Side-chain choices for a minibinder against a plant C2 domain protein

A binder for this site on the C2 domain-containing protein of Dovyalis caffra has to fit helices against strands and loops where hydrophobic, polar and charged groups sit side by side. Covering the oily groups must not strand the polar ones without water or a hydrogen-bonding partner.

Target sequence: MECRPLEITVTSAKDLKDVDVFGKMDVYCIVSIKGDPYKSKQKQQTHVHKDSGPNPLWNFPMKFTIDEAAAQQHRLKIKFKLRAKRMMGDKDVGVVVVPVKELLDAKDRKGLLSYAVKTPAGKMKGTLNFSFNFGEIFNAPTPAKTLDKCGQDMVEPKGGISMVAKPSAYLNKVVKIRHSPKDDWKDRIFD

Starting binder, 64 residues in three helices: SDDFDEYLSLLDQSFDIKARLQAETGGAGPDDINRWTEDPDYQKVNDKINAVYEKIIKEREAAQ

All structures and effects here are computed rather than measured. Each step alters the running best, initially the starting binder, and its swaps carry forward only if it improves on that design.

The first step swaps in L8N, N34H and I49L, which the model suggests leave affinity far lower. Originally, binder Asn34 hydrogen-bonds to the backbone of target Val48, binder Ile49 rests on target Asn59, and binder Leu8 grazes target Lys110. The variant cannot be placed reliably, so its contacts are unknown.

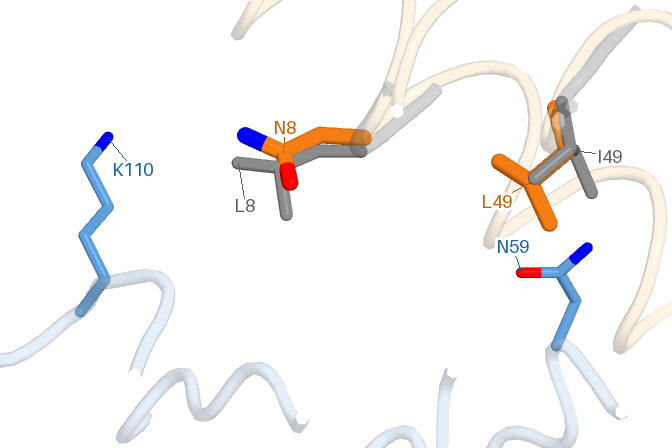
L8N and I49L near target Asn59 and Lys110, with old side chains gray, new ones orange and target residues blue. These views use one predicted model apiece and draw its polar contacts as dashes; the text counts only contacts that most of the models share.

With P30A, Y42F and Y53Q, predicted affinity drops sharply. Binder Pro30 and Tyr42 make only glancing contacts, whereas Tyr53 lies against target Thr11 and Leu112. Losing that aromatic surface is a plausible cause, though no dependable pose emerges to confirm it.

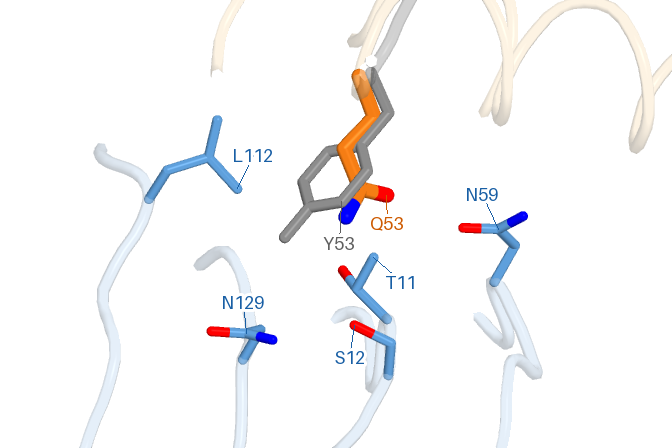
Y53Q near target Thr11, Asn59 and Leu112.

The F4S, I33T and T37Q swaps seem to hurt predicted binding badly. Binder Phe4 covers target Lys110, Gly111 and Leu112, while binder Ile33 and Thr37 meet target His47. Small polar replacements at 4 and 33 may weaken both patches, and the variant's placement is uncertain.

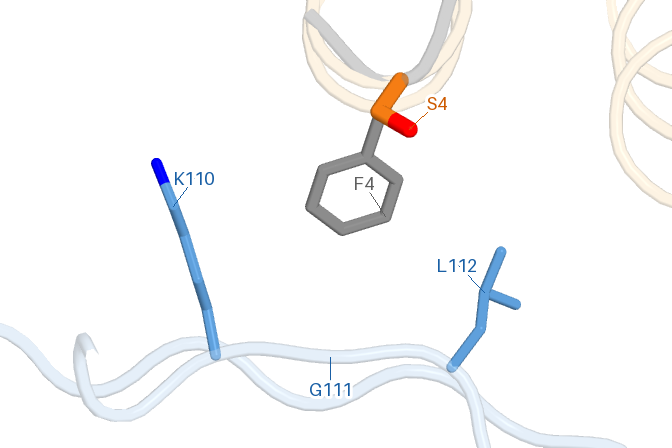
F4S near target Lys110, Gly111 and Leu112.

D5Y, K18D and A19L are expected to make a much looser binder. Binder Asp5 and Ala19 have little or no target contact, but Lys18 leans on target Phe60. A short, negative aspartate probably suits that ring less than lysine's long stem does, although the new arrangement is unresolved.

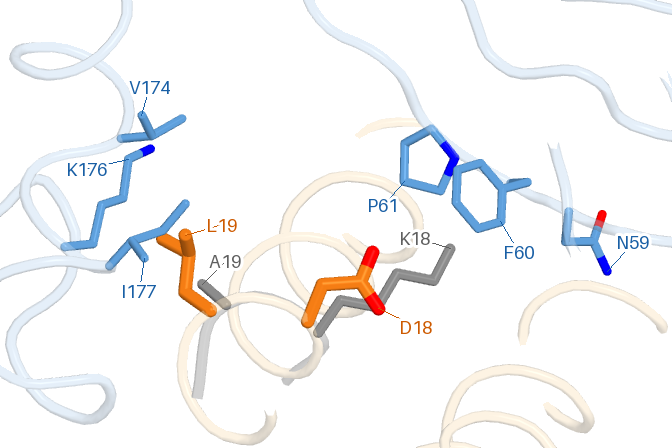
K18D and A19L near target Asn59, Phe60 and Pro61.

The takeaway for Y42V, I56T and R60Y is that modelled binding deteriorates. Binder Ile56 touches target Leu112, whose backbone hydrogen-bonds to binder Arg60. The swaps may undo both interactions, but without a trustworthy pose, shrinking binder Tyr42 remains a suspect too.

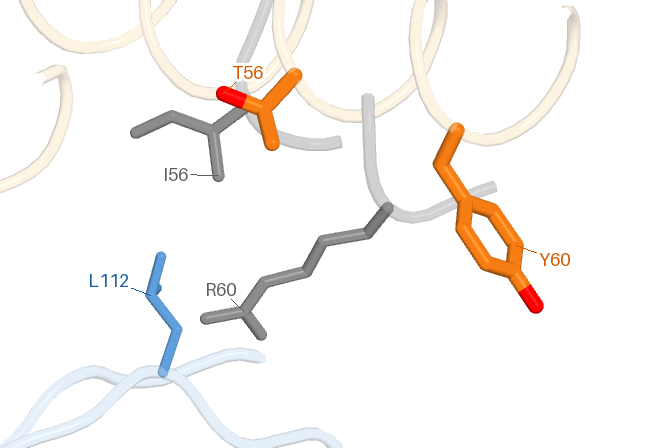
R60Y and I56T near target Leu112.

Between the running best and a variant with L11A, K18P and R20M, the better predicted binder is by far the running best. Binder Leu11 and Lys18 normally contact target Thr9 and Phe60, respectively, while the variant finds no clear seat. Alanine shortens the reach, and proline probably distorts the first helix.

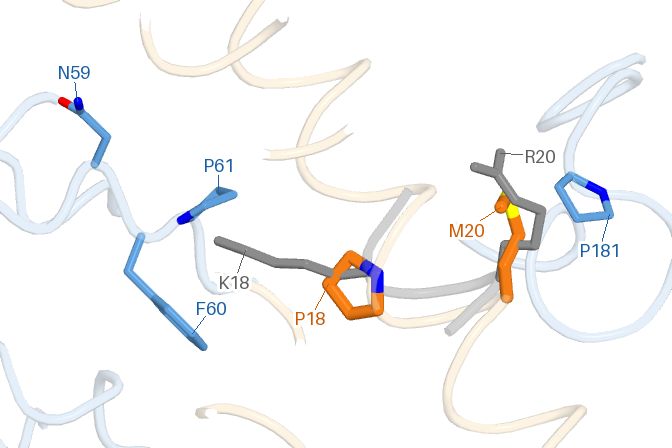
K18P and R20M with target Phe60, Pro61 and Pro181.

For N34D, Y53K and R60K, the model suggests much lower affinity. These swaps replace the binder's ring over target Thr11 and its hydrogen-bonding partners for the backbones of target Val48 and Leu112. Any of these could matter, and the new complex is too uncertain to say which.

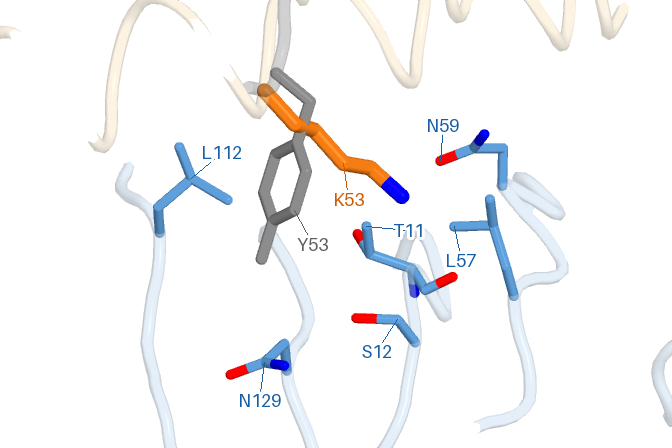
Y53K near target Thr11, Leu57 and Leu112.

Predicted affinity for the L11I, I33V and Y42L variant goes down. In a shifted pose, binder Ile11 keeps target Thr9 and adds Asn59 and Pro61. However, binder Val33 loses target Phe60, binder Leu42 has no steady partner, and binder Asn46 loses its hydrogen bond to target Asn59. The losses apparently outweigh the gains.

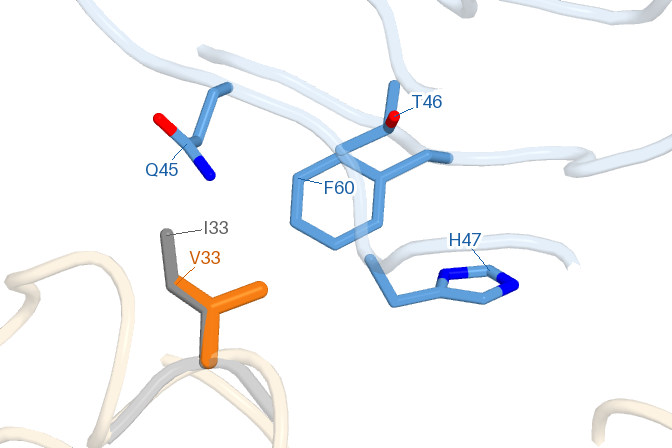
I33V near target Gln45, His47 and Phe60.

F4Q, D5N and P30E seem to do considerable harm to computed binding. Binder Asp5 and Pro30 only brush the target, so removing Phe4 from the patch around target Leu112 is the readier explanation. The variant has no settled position to check this against.

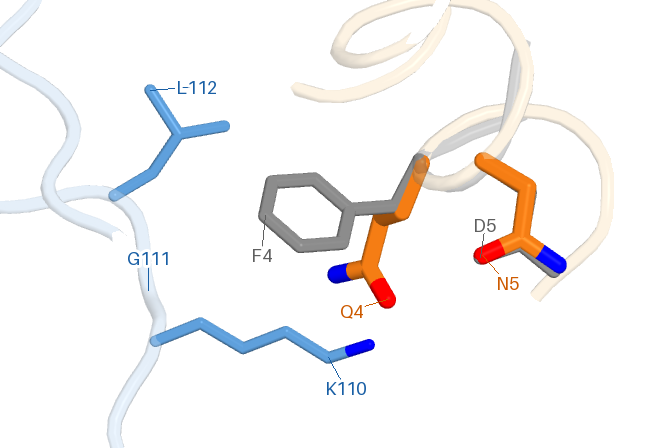
F4Q and D5N near target Lys110, Gly111 and Leu112.

L11F and N50E are predicted to make the binder far looser. A rigid ring in place of binder Leu11 may crowd target Thr9, and glutamate cannot donate a hydrogen bond as binder Asn50 may to target Asn59. The new contacts cannot be read reliably.

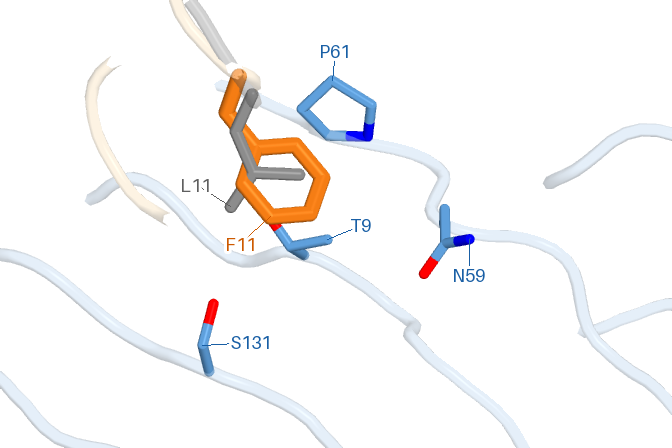
L11F near target Thr9, Asn59 and Pro61.

For S14N and F15M, the takeaway is that predicted binding improves, and both swaps carry forward. Binder Asn14 settles against target Pro61, which serine only skimmed, and binder Met15 keeps phenylalanine's contacts with target Pro61 and Lys63. Flexible methionine may let the helix seat differently. As the pose shifts, binder Tyr7 gains a hydrogen bond to target Asn59 while binder Asn46 loses its own. Binder Leu11 and Pro30 reach target Pro61 and Gln45, respectively, and binder Tyr53 leaves target Leu112.

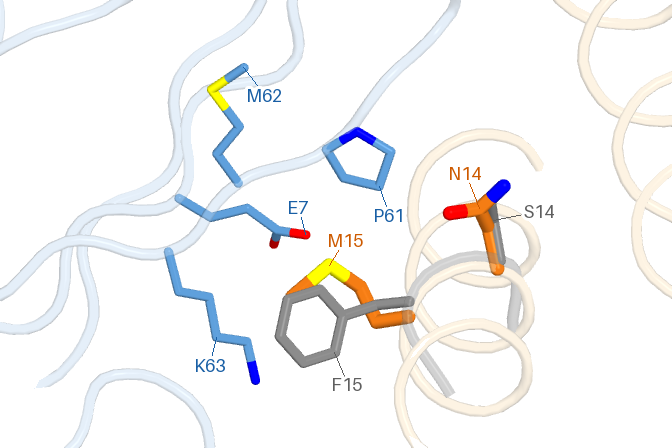
F15M and S14N near target Glu7, Pro61 and Lys63.

Offered the running best or a variant with S1R, F4N and Y7L, the model strongly prefers the running best. Leucine cannot reproduce binder Tyr7's hydrogen bonds to target Thr11 and Asn59, and asparagine removes binder Phe4's ring from target Lys110 and Gly111. Either loss could explain why no convincing complex appears.

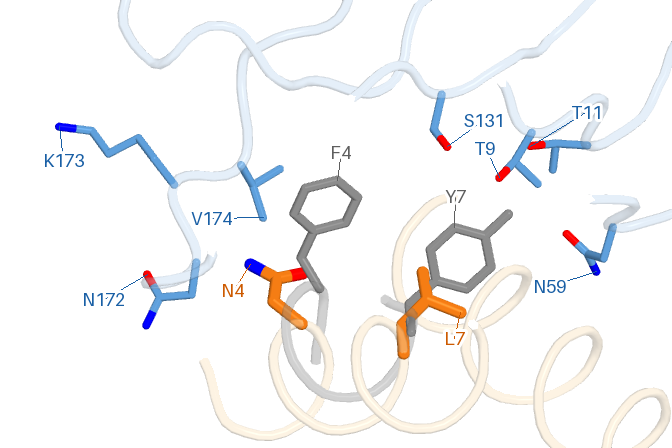
F4N and Y7L near target Thr9, Thr11 and Asn59.

The model suggests that D12S, K18Q and Q22E leave affinity higher, making this the running best. Serine removes binder Asp12's negative charge from beside target Glu7, plausibly easing repulsion. Binder Gln18 retains lysine's contact with target Phe60 and its hydrogen bond to the target Pro61 backbone, while binder Glu22 has no steady partner. The pose moves, bringing binder Trp36 onto target Phe60 and binder Arg60 onto target Val175. No single swap can take the credit.

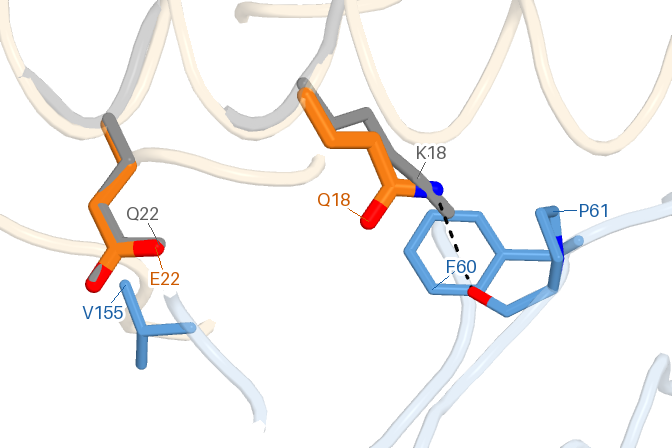
K18Q and Q22E with target Phe60, Pro61 and Val155.

With D5N, N34L and I49L, predicted affinity goes up, and all three swaps are kept. Binder residue 34 trades its hydrogen bond to target Val48 for contact with target Lys85, whose hydrocarbon stem may suit leucine. Binder Leu49 stays on target Asn59, and binder residue 5 withdraws from target Pro167.

Elsewhere, binder Tyr42 meets target His47, binder Glu54 meets target Leu57, and binder Asn46 hydrogen-bonds to the target Trp58 backbone. Losses include binder Tyr7's bond to target Thr11. I49L also appears in the unfavorable first step, so a group's result need not apply to each member.

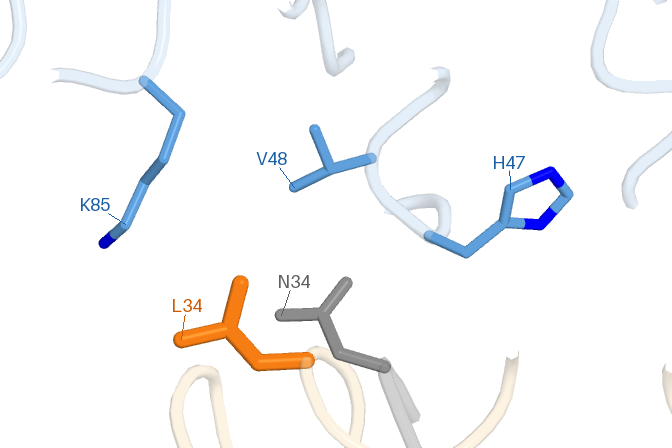
N34L near target His47, Val48 and Lys85.

L8I, N50D and E54T seem to hurt modelled binding greatly. Binder Asp50 still touches target Leu57 but lacks asparagine's hydrogen bond to target Asn59, and binder Thr54 falls away from target Leu57. The pose shifts, and binder Asn46's bond to target Trp58 disappears. Binder residue 8 has no steady contact either way, which points toward the third helix.

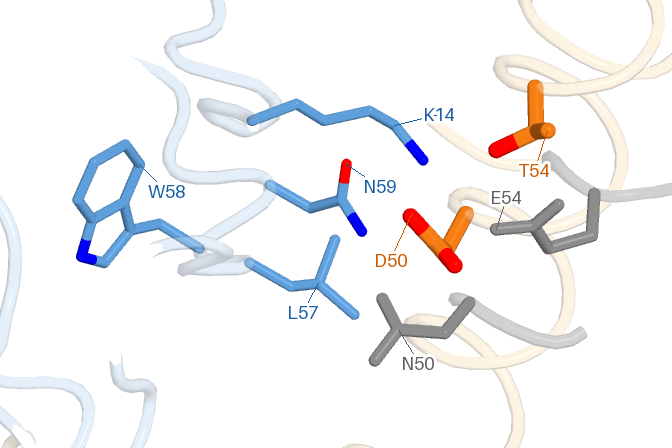
N50D and E54T near target Leu57, Trp58 and Asn59.

F4Y, Q18L and R60Y are expected to give a far looser binder. In the running best, binder Phe4 nestles among target Pro167, Tyr170 and Leu171, where an added hydroxyl may fit poorly. Leucine also forfeits binder Gln18's hydrogen bond to target Pro61, and tyrosine replaces binder Arg60 beside target Lys173. The variant's geometry is too doubtful to separate these effects.

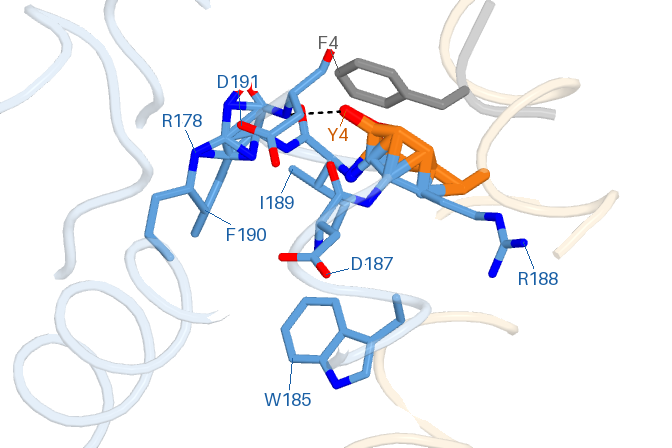
F4Y with target Arg178, Trp185 and Phe190.

The takeaway for L11R and I56R is that computed binding deteriorates severely. Binder Leu11 and Ile56 sit against target Pro61 and Leu171, respectively. Long, charged arginines probably suit these nonpolar contacts poorly, and no credible pose remains.

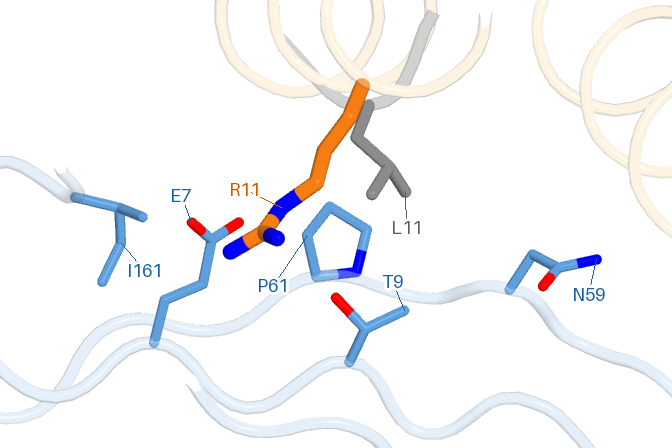
L11R near target Glu7, Thr9 and Pro61.

The best design overall carries D5N, D12S, S14N, F15M, K18Q, Q22E, N34L and I49L. Its interface is confidently modelled, and it is predicted to bind far better than the start.

Final sequence: SDDFNEYLSLLSQNMDIQARLEAETGGAGPDDILRWTEDPDYQKVNDKLNAVYEKIIKEREAAQ

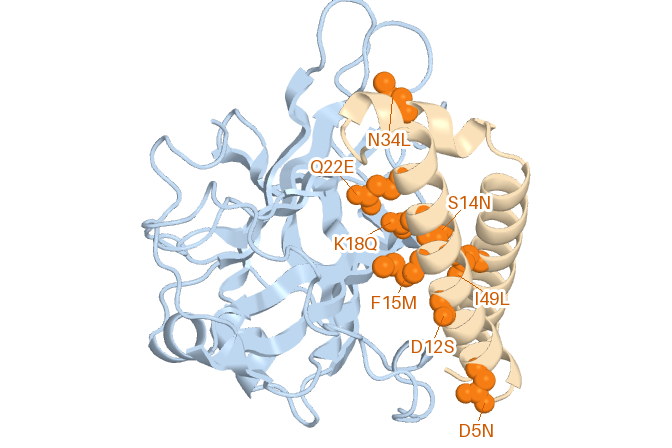
The final complex, with the target pale blue, the binder pale orange and changed side chains as orange spheres.

The predictions favor a binder that covers target Leu57 through Lys63 with nonpolar surface and neutral hydrogen-bonding groups. On the binder's first helix, that means Leu11, Asn14 and Met15 around target Pro61, with Gln18 bonding to that proline's backbone. Target Asn59 takes hydrogen bonds from binder Tyr7 and Asn50, with binder Leu49 and Tyr53 alongside, while the target Trp58 backbone pairs with binder Asn46. On the flanks, hydrophobic binder Phe4 and Ile56 meet target Leu171, binder Trp36 covers target Phe60, and binder Ile33, Thr37 and Tyr42 surround target His47.

The predictions disfavor acids at binder position 50 and perhaps at 12 beside target Glu7, more polar replacements for binder Phe4, and loss of the binder's tyrosines at 7, 42 and 53. They also argue against replacing binder Leu11, or putting aspartate, proline or leucine at 18. Because every step combines swaps, each single-position preference remains an inference.